The binder covered a mostly helical surface of DNA polymerase III subunit delta from Alphaproteobacteria, where leucine, valine and phenylalanine side chains lay among polar and charged ones, next to a short loop. The binder itself was a helical minibinder of 65 residues. Nothing here was measured in an experiment: all structures and effects on binding were predicted by computation.

Target sequence: MAAEPGDIPIARQTVDLAGQGDAERVLLDAYRSGRLPHAWLITGPRGIGKATLAYRFARFLLAEGAGADPGLFGAKLPPESLAVSADSSVFRRVAAASHPDLFAVERRYDDKRDRLRSEIVVDDVRDLGQFLHLTPAEGGWRVAVIDSADEMNRNSTNAVLKLLEEPPKRAVLLMVSHAPGGLLPTIRSRCRKLPLKSLGEADLAALLRRHAPDLDDGERQALARLSEGSIGRALELAAAGGLDLYRDLIGLFAQLPQLDPVAAHKFADRFGRKGQENAFATAANLMAWWLGRAVRAGATGRVPPEVVPGEAALAHRLIAAAGGDRRGLDRWLDLWDKVARLVDRAEGANLDRKLVFLNALFGLEAAARG

Starting binder sequence: MSQEELFEELVEELEELLVEAKKRGMSEMEFLIRTMKKVAEANAGFEMFPSVQEAVHEFMRRFRE

Computed backbone of the complex, before any changes:
Amino acid sequence: MAAEPGDIPIARQTVDLAGQGDAERVLLDAYRSGRLPHAWLITGPRGIGKATLAYRFARFLLAEGAGADPGLFGAKLPPESLAVSADSSVFRRVAAASHPDLFAVERRYDDKRDRLRSEIVVDDVRDLGQFLHLTPAEGGWRVAVIDSADEMNRNSTNAVLKLLEEPPKRAVLLMVSHAPGGLLPTIRSRCRKLPLKSLGEADLAALLRRHAPDLDDGERQALARLSEGSIGRALELAAAGGLDLYRDLIGLFAQLPQLDPVAAHKFADRFGRKGQENAFATAANLMAWWLGRAVRAGATGRVPPEVVPGEAALAHRLIAAAGGDRRGLDRWLDLWDKVARLVDRAEGANLDRKLVFLNALFGLEAAARG
Amino acid sequence: MSQEELFEELVEELEELLVEAKKRGMSEMEFLIRTMKKVAEANAGFEMFPSVQEAVHEFMRRFRE
């Protein structure tokens, strides 16, 4: 079965975490200090391993509570890492979502609509609170995971605040967030913040060698650049044929201000076929991504690394054709904003994806003529 | 000019295009391309409104007749 767009490894089943060694050290040191904070807010962009780290620490805490390896002379050894063997009972029970001292909350799948719900169900957060006040089944730590705090509504948020104000003994709450600025300050002030960094190109390329072994090194480097430090974005792009879509888009932009209408039609026609929702979203997002980088390059004079040879010169030429001043740059900013919303608008009004993309391409052509 | 007046102008332009397309034996692809260029010129750039989409689908249907 071919990989589909959005097939991201399940965090609770993931053995290894790459590129977040500093954050792992912070968690380990906090545990070893004997003064482990009761609540953590793990932050950073989507797809850099936030949930994976949360489950990695959860497994570690659960394993420590289950009677860690006593060592050579029966004394408990201090842990030197968060790693828990994939063959251990703790790992298998967490991977199967069946550990009695772990409660995880995420958006539920809606069988009627064949999609994830838009928000975390408030009753699950209330059940999590009740869970944290119970006596642990195995006498150790109780761990709760909220993936993601960004998807809590007001009622869920208020339920979490009550837990943070009266934290139970030997319990840890791990919350994940990609947009912590949208959380209530009262939640942020009661959590230890743990910011994760986007992955560097070298770390991302190394992960891509493991997760996308059929790509060559040039393709992995191109994906790494398109992905801006997110392994999740890189895997989504790989699954959606994102490199080919990007090359095709740059090929069309190179024709501006006079697009070959047959090439434009051929590109957009693919999105009118059933089952092409992910390719449409990928192409629209890549178009927005490129426009944003072109506008930024025009505003700052800094040239980002190229994914396709010659695209930097293309971006400069198009910005200059739009006037190259503040009014021209404002026009390109407006276009960028509109393209960034294409997917949401098309879905919200049930629009024909082929027509949406043709309109965008010919609109870009009109703007380039200027 | 109001949104309604812009839409009415677009429809008039598409009527003229349809007449030309049938007279010249234009292909379906060329008719769609020319239609969408007029839409892009008239419809505030990148945005597609449901009414505009309905018009395009109607003109494509009439072209096929």

In the starting complex, the binder's second helix lay against target residues P261, H265, L355, L358, N359 and F362. The following loop and the third helix extended the interface to the target's K338, R345, L351 and D352, among others. Each step made one or more substitutions in the current lead, meaning the best design up to that point, and was compared with it.

## Step 1: position 33

The first substitution was I to R at position 33, in the second helix, where isoleucine had rested against the target's P261 and H265. Predicted binding was weaker, and the starting design remained the current lead. The binder adopted a different pose, with its arginine against target W336 and in a salt bridge with target D337. A long, charged side chain probably suited the original site less well than a compact hydrophobic one.

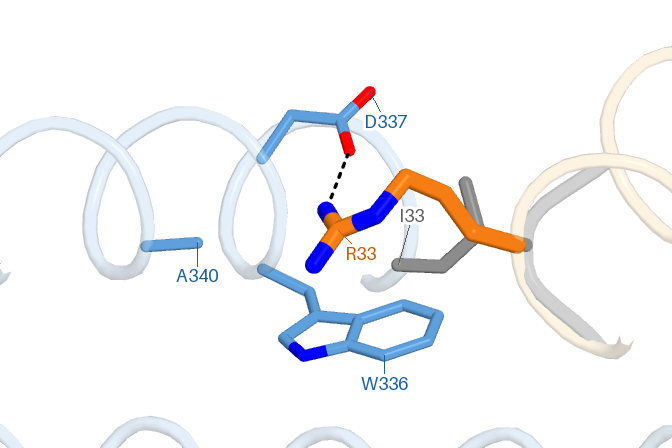
I to R at position 33, with the old side chain in gray, the new one in orange and target residues W336, D337 and A340 in blue. In every panel, a dashed line is a polar contact in that particular model; the text counts only contacts that most of the models share.

## Step 2: position 53

Q to K at position 53 replaced a third-helix glutamine that touched target L351 and D352 and hydrogen-bonded to the backbone of the latter. Computed binding went down sharply, so glutamine stayed. The variant could not be placed reliably on the target. Lysine may have been unable to reproduce the neutral amide's fit against this loop, despite the acidic residue nearby.

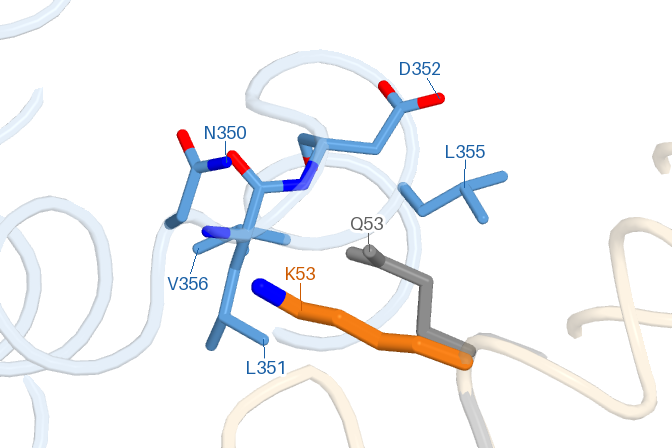
Q to K at position 53, shown with target residues including L351, D352 and L355.

## Step 3: position 40

The binder's A40, in the second helix, sat against the target's F362. A to L at position 40 was predicted to be very damaging and was dropped. No dependable arrangement of the complex emerged. Alanine lets a helix approach an aromatic ring closely, and leucine probably needed more room than was available.

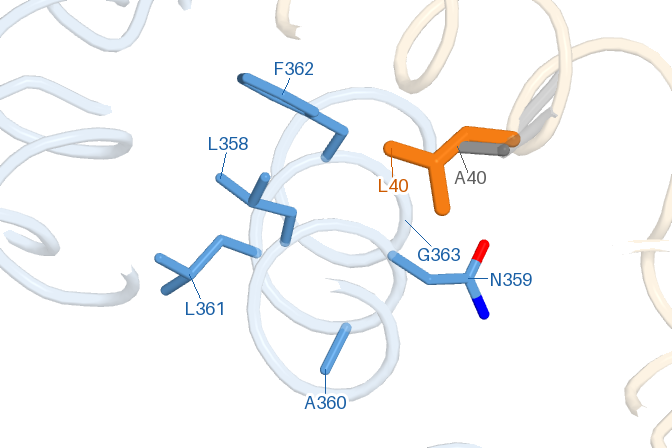
A to L at position 40, beside the target stretch from L358 to G363.

## Step 4: positions 34, 44 and 46

This step combined R to E at position 34, A to L at position 44 and F to V at position 46. Neither R34 in the binder's second helix nor A44 in its loop had a consistent target contact. F46, at the start of the third helix, lay against target L335, K338, V339, A360, G363 and L364, with a backbone hydrogen bond to N359. Predicted binding was stronger, and the variant became the current lead with all three substitutions.

The binder's V46 now rested on target K338, R341, L342 and R345, its L44 made a backbone hydrogen bond to target K338, and its E34 still had no steady partner. Elsewhere, binder N43 gained a hydrogen bond to target K338, and binder F49 settled against target L342 and L351. The salt bridge from binder K37 to target E365 was lost, as were the contacts of binder E47 with target K338 and binder M48 with target L351. This part of the binder seemed to have found a better fit, although no single substitution could be credited.

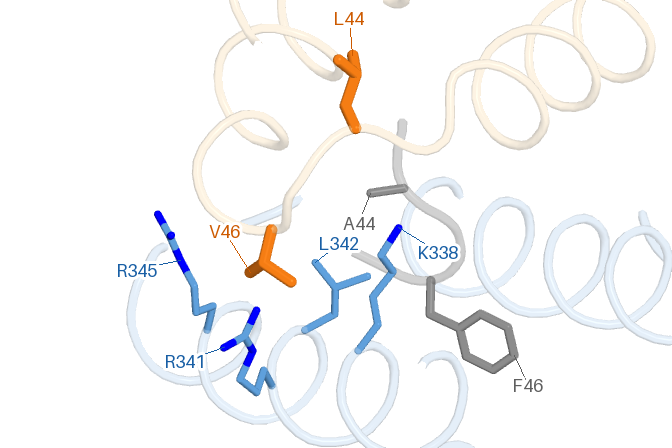
F to V at position 46 and A to L at position 44, with target residues K338, R341, L342 and R345.

## Step 5: position 40

A to G at position 40 removed the methyl group that met the target's F362. The change was expected to reduce affinity greatly, and alanine was retained. The binder's placement became uncertain. Glycine probably both gave up a hydrophobic contact and loosened the helix; taken with leucine, it suggested a narrow size preference.

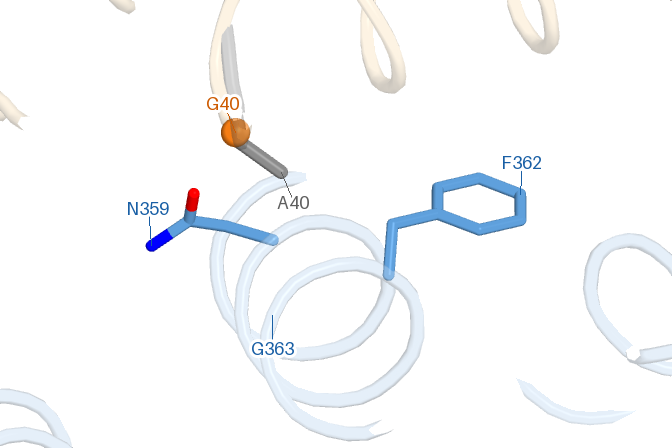
A to G at position 40, near target residues N359, F362 and G363.

## Step 6: positions 32, 46 and 50

L to W at position 32, V to Y at position 46 and P to K at position 50 were made together. The leucine, in the second helix, had contacted target L358. In the third helix, the valine had met target K338, R341, L342 and R345, while the proline had only grazed target R345 and L351. The variant was far inferior by the score, and none of its substitutions was kept.

There was no trustworthy pose from which to read new contacts. The larger aromatic rings may have crowded the interface, or the lysine may have been repelled by target R345, but these effects could not be separated.

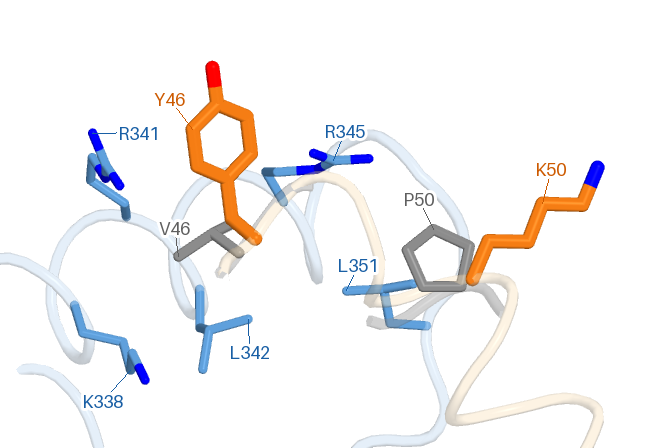
V to Y at position 46 and P to K at position 50, with target residues K338, R341, L342, R345 and L351.

## Step 7: position 43

In the binder's loop, N to E at position 43 replaced an asparagine that was hydrogen-bonded to target K338. Computed binding went down, leaving the current lead unchanged. The glutamate found no lasting contact, and binder V46 lost touch with target R345. Although an acid near a lysine might have formed a salt bridge, the shorter amide apparently had the more suitable geometry.

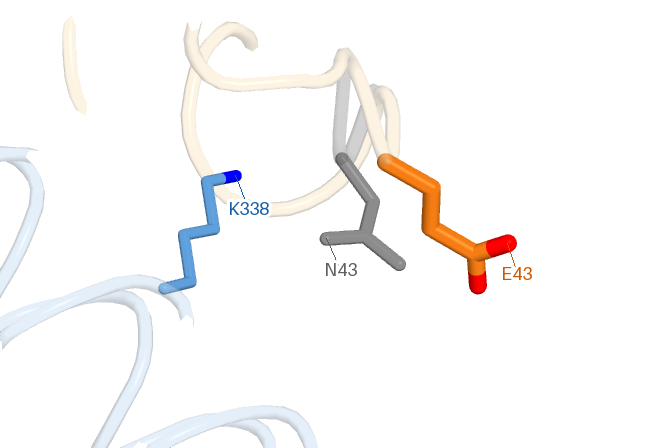
N to E at position 43, shown with target residue K338.

## Step 8: position 40

A to V at position 40 put a branched side chain in place of the alanine facing target F362. Predicted binding was much weaker, and the substitution was discarded. As with leucine and glycine, no convincing bound arrangement was found. Valine is bulkier than alanine and less favorable in a helix, which supported the inference that this site needed a small, helix-forming residue.

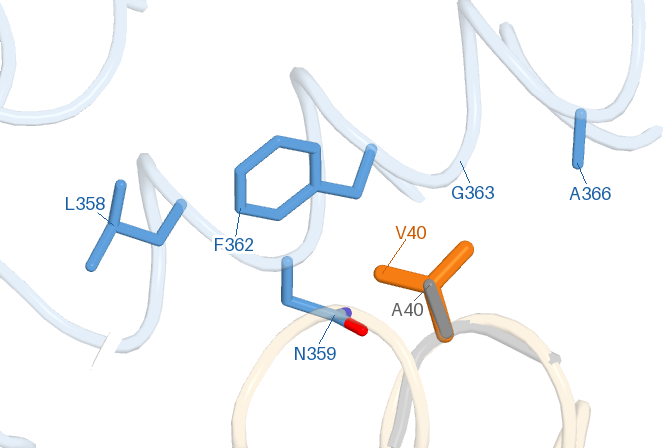
A to V at position 40, with target residues L358, N359, F362, G363 and A366.

## Step 9: position 39

The binder's V39, in the second helix, made only marginal contact with target N359. V to L at position 39 was predicted to be highly damaging, so valine stayed. The leucine did press more fully against target N359. Extra hydrophobic bulk may have crowded this polar residue, but the contact alone did not explain so large a loss.

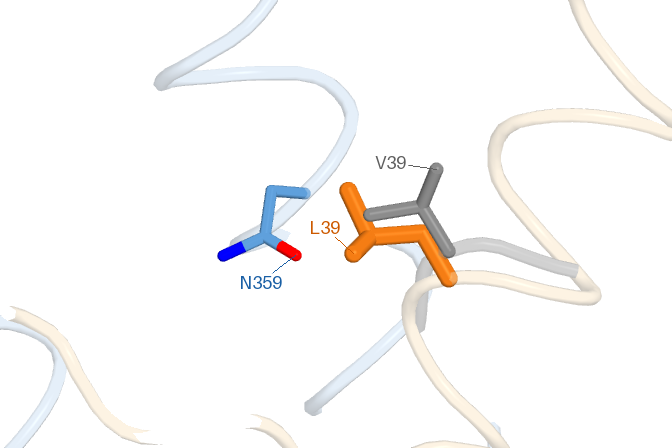
V to L at position 39, next to target residue N359.

## Step 10: position 23

K to R at position 23 changed a first-helix lysine that had no regular contact with the target. The substitution was expected to enhance affinity and was carried forward in the current lead. Arginine had no regular contact either, so the interface offered no explanation. An effect on the binder's own fold was one possibility.

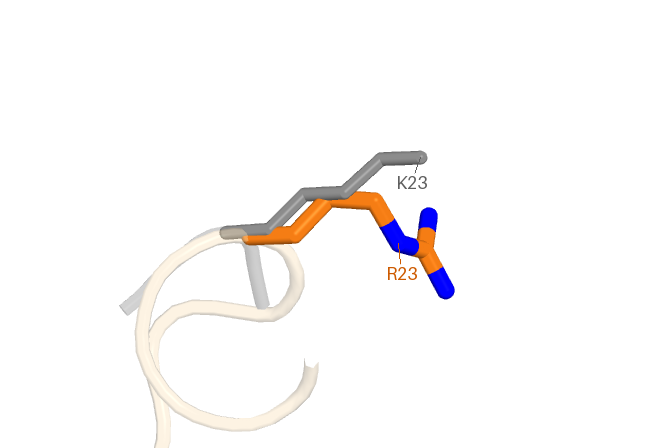
K to R at position 23, with no target residue close enough to be drawn.

## Step 11: position 47

E to I at position 47 replaced a third-helix glutamate lying just within reach of target R341 and R345. Computed binding went down steeply, and glutamate was retained. The isoleucine only brushed target R345. The likely cost was the loss of a negative charge near these arginines, since electrostatic attraction does not require tight packing.

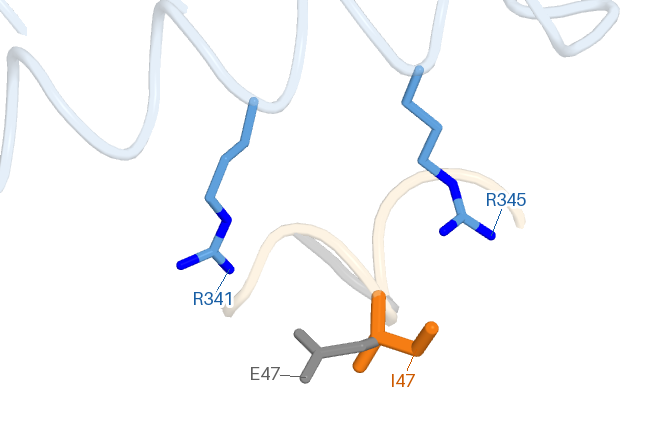
E to I at position 47, with target residues R341 and R345.

## Step 12: position 50

P to E at position 50 exchanged the third-helix proline that lightly touched target R345 and L351. This was predicted to be advantageous, and the variant became the current lead. The glutamate formed a salt bridge with target R345 and lay against target L351. Charge pairing probably helped, and removing proline may also have steadied the helix. The result with lysine here in step 6 fitted a preference for negative charge, though that variant had other substitutions too.

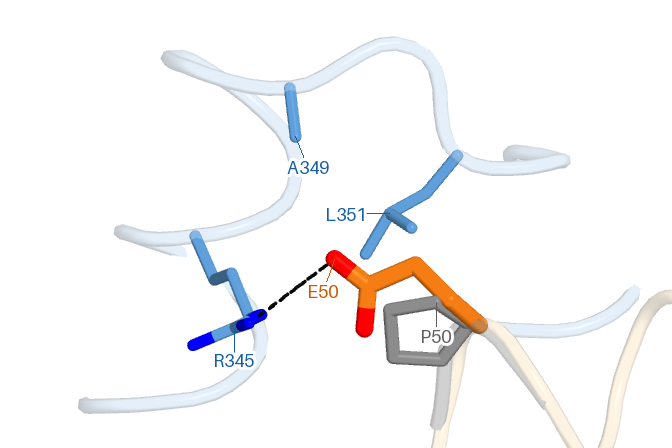
P to E at position 50, with target residues R345, A349 and L351.

## Step 13: position 33

I to D at position 33 placed a short acid where isoleucine had covered target P261 and H265. The variant was far inferior by the score and was set aside. Its position on the target could not be established with confidence. Burying a carboxylate is costly, and together with the arginine result this suggested that the site favored a hydrophobic side chain over either charge.

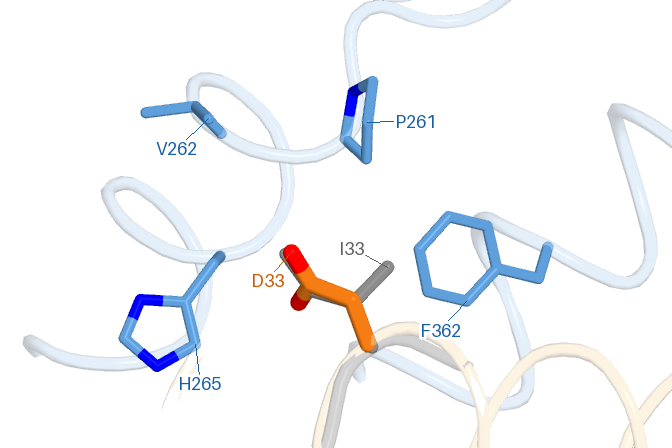
I to D at position 33, with target residues P261, V262, H265 and F362.

## Step 14: positions 23, 46 and 55

This step joined R to K at position 23, V to I at position 46 and A to V at position 55. The binder's V46 had contacted target K338, R341 and L342, whereas its R23 and its third-helix A55 had no persistent target partners. Predicted binding was weaker, and the current lead stood.

The isoleucine kept target R341 and L342 but lost K338, the other new residues made no steady target contact, and binder I33 gained one with target F362. Undoing the substitution from step 10 could have contributed, as could a poorer fit at position 46, but the cause was not isolated.

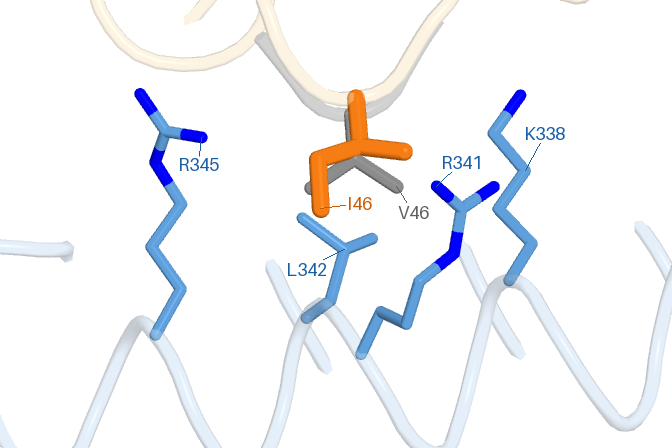
V to I at position 46, with target residues K338, R341, L342 and R345.

## Step 15: position 29

M to I at position 29 altered a second-helix residue that leaned on target H265. It was predicted to be tolerated, with binding about the same, and the current lead kept methionine. Isoleucine preserved the contact, while binder I33 additionally reached target F362. Either hydrophobic shape seemed adequate against the histidine.

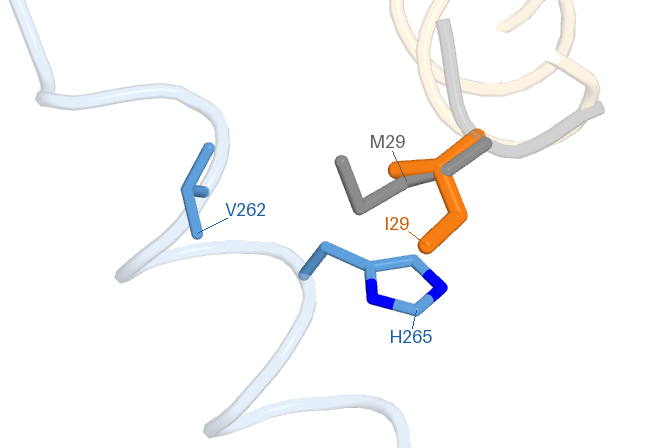
M to I at position 29, beside target residues V262 and H265.

## Step 16: position 53

Q to L at position 53 replaced the glutamine that lay against target L351 and hydrogen-bonded to the backbone of target D352. It was expected to reduce affinity and was not adopted. Leucine contacted target L351 and L355, but its side chain could not make the hydrogen bond. Binder H57 gained contact with target L355 as binder F49 lost it, and target K338 lost its backbone hydrogen bond with binder N43 and its contact with binder V46. As with lysine, the probable cost was the missing amide, which may have helped align the third helix.

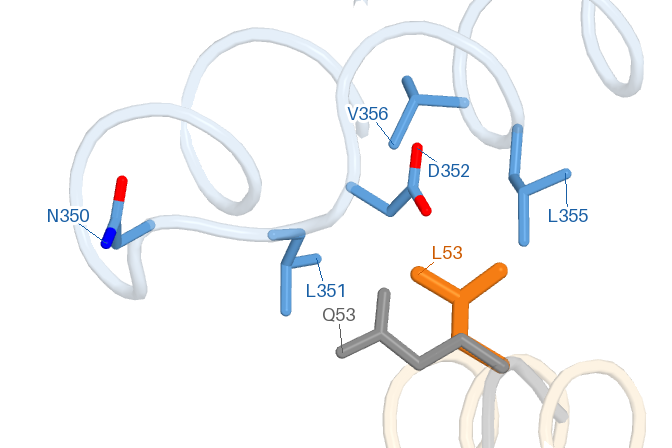
Q to L at position 53, with target residues including L351, D352 and L355.

## The resulting design

The best design overall was the one from step 12, with predicted binding far stronger than at the start and a confidently modelled interface. It carried K to R at position 23, R to E at position 34, A to L at position 44, F to V at position 46 and P to E at position 50.

Final binder sequence: MSQEELFEELVEELEELLVEAKRRGMSEMEFLIETMKKVAEANLGVEMFESVQEAVHEFMRRFRE

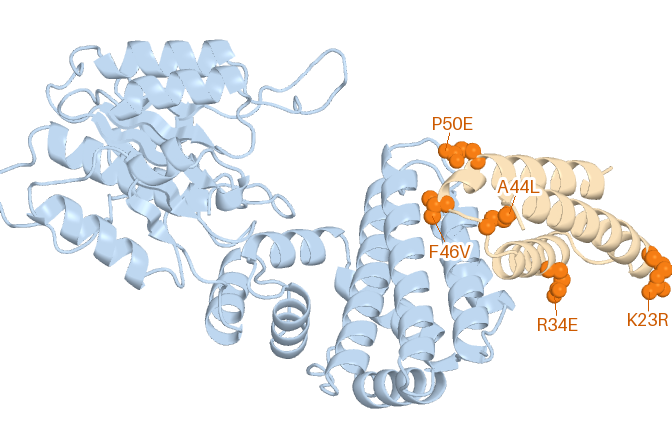
The whole final complex, with the target in pale blue, the binder in pale orange and the side chains that differ from the start as orange spheres.

## What the predictions favored

Along the binder's second helix, the predictions favored a hydrophobic face: methionine or isoleucine at position 29 against target H265, I33 against target P261 and H265, and L32 and M36 over the patch around target L358. Position 40 was best served by alanine against target F362. In the third helix, the binder's compact V46 and aromatic F49 met target L342, while its V56 covered target L355.

Around this core, the favored polar residues were neutral amides for hydrogen bonds and acids opposite arginines. Binder N43 bonded to target K338, and binder Q53 to the backbone of target D352, a residue also engaged by binder H57. In the final model, binder E47 and E50 formed salt bridges with target R341 and R345, respectively. Away from the interface, arginine was preferred to lysine at binder position 23 for no evident reason.

The binder substitutions to avoid, according to these predictions, were a charge at position 33, leucine at 39, a side chain larger or smaller than alanine at 40, replacement of the amides at 43 and 53, and a hydrophobic residue in place of the acid at 47.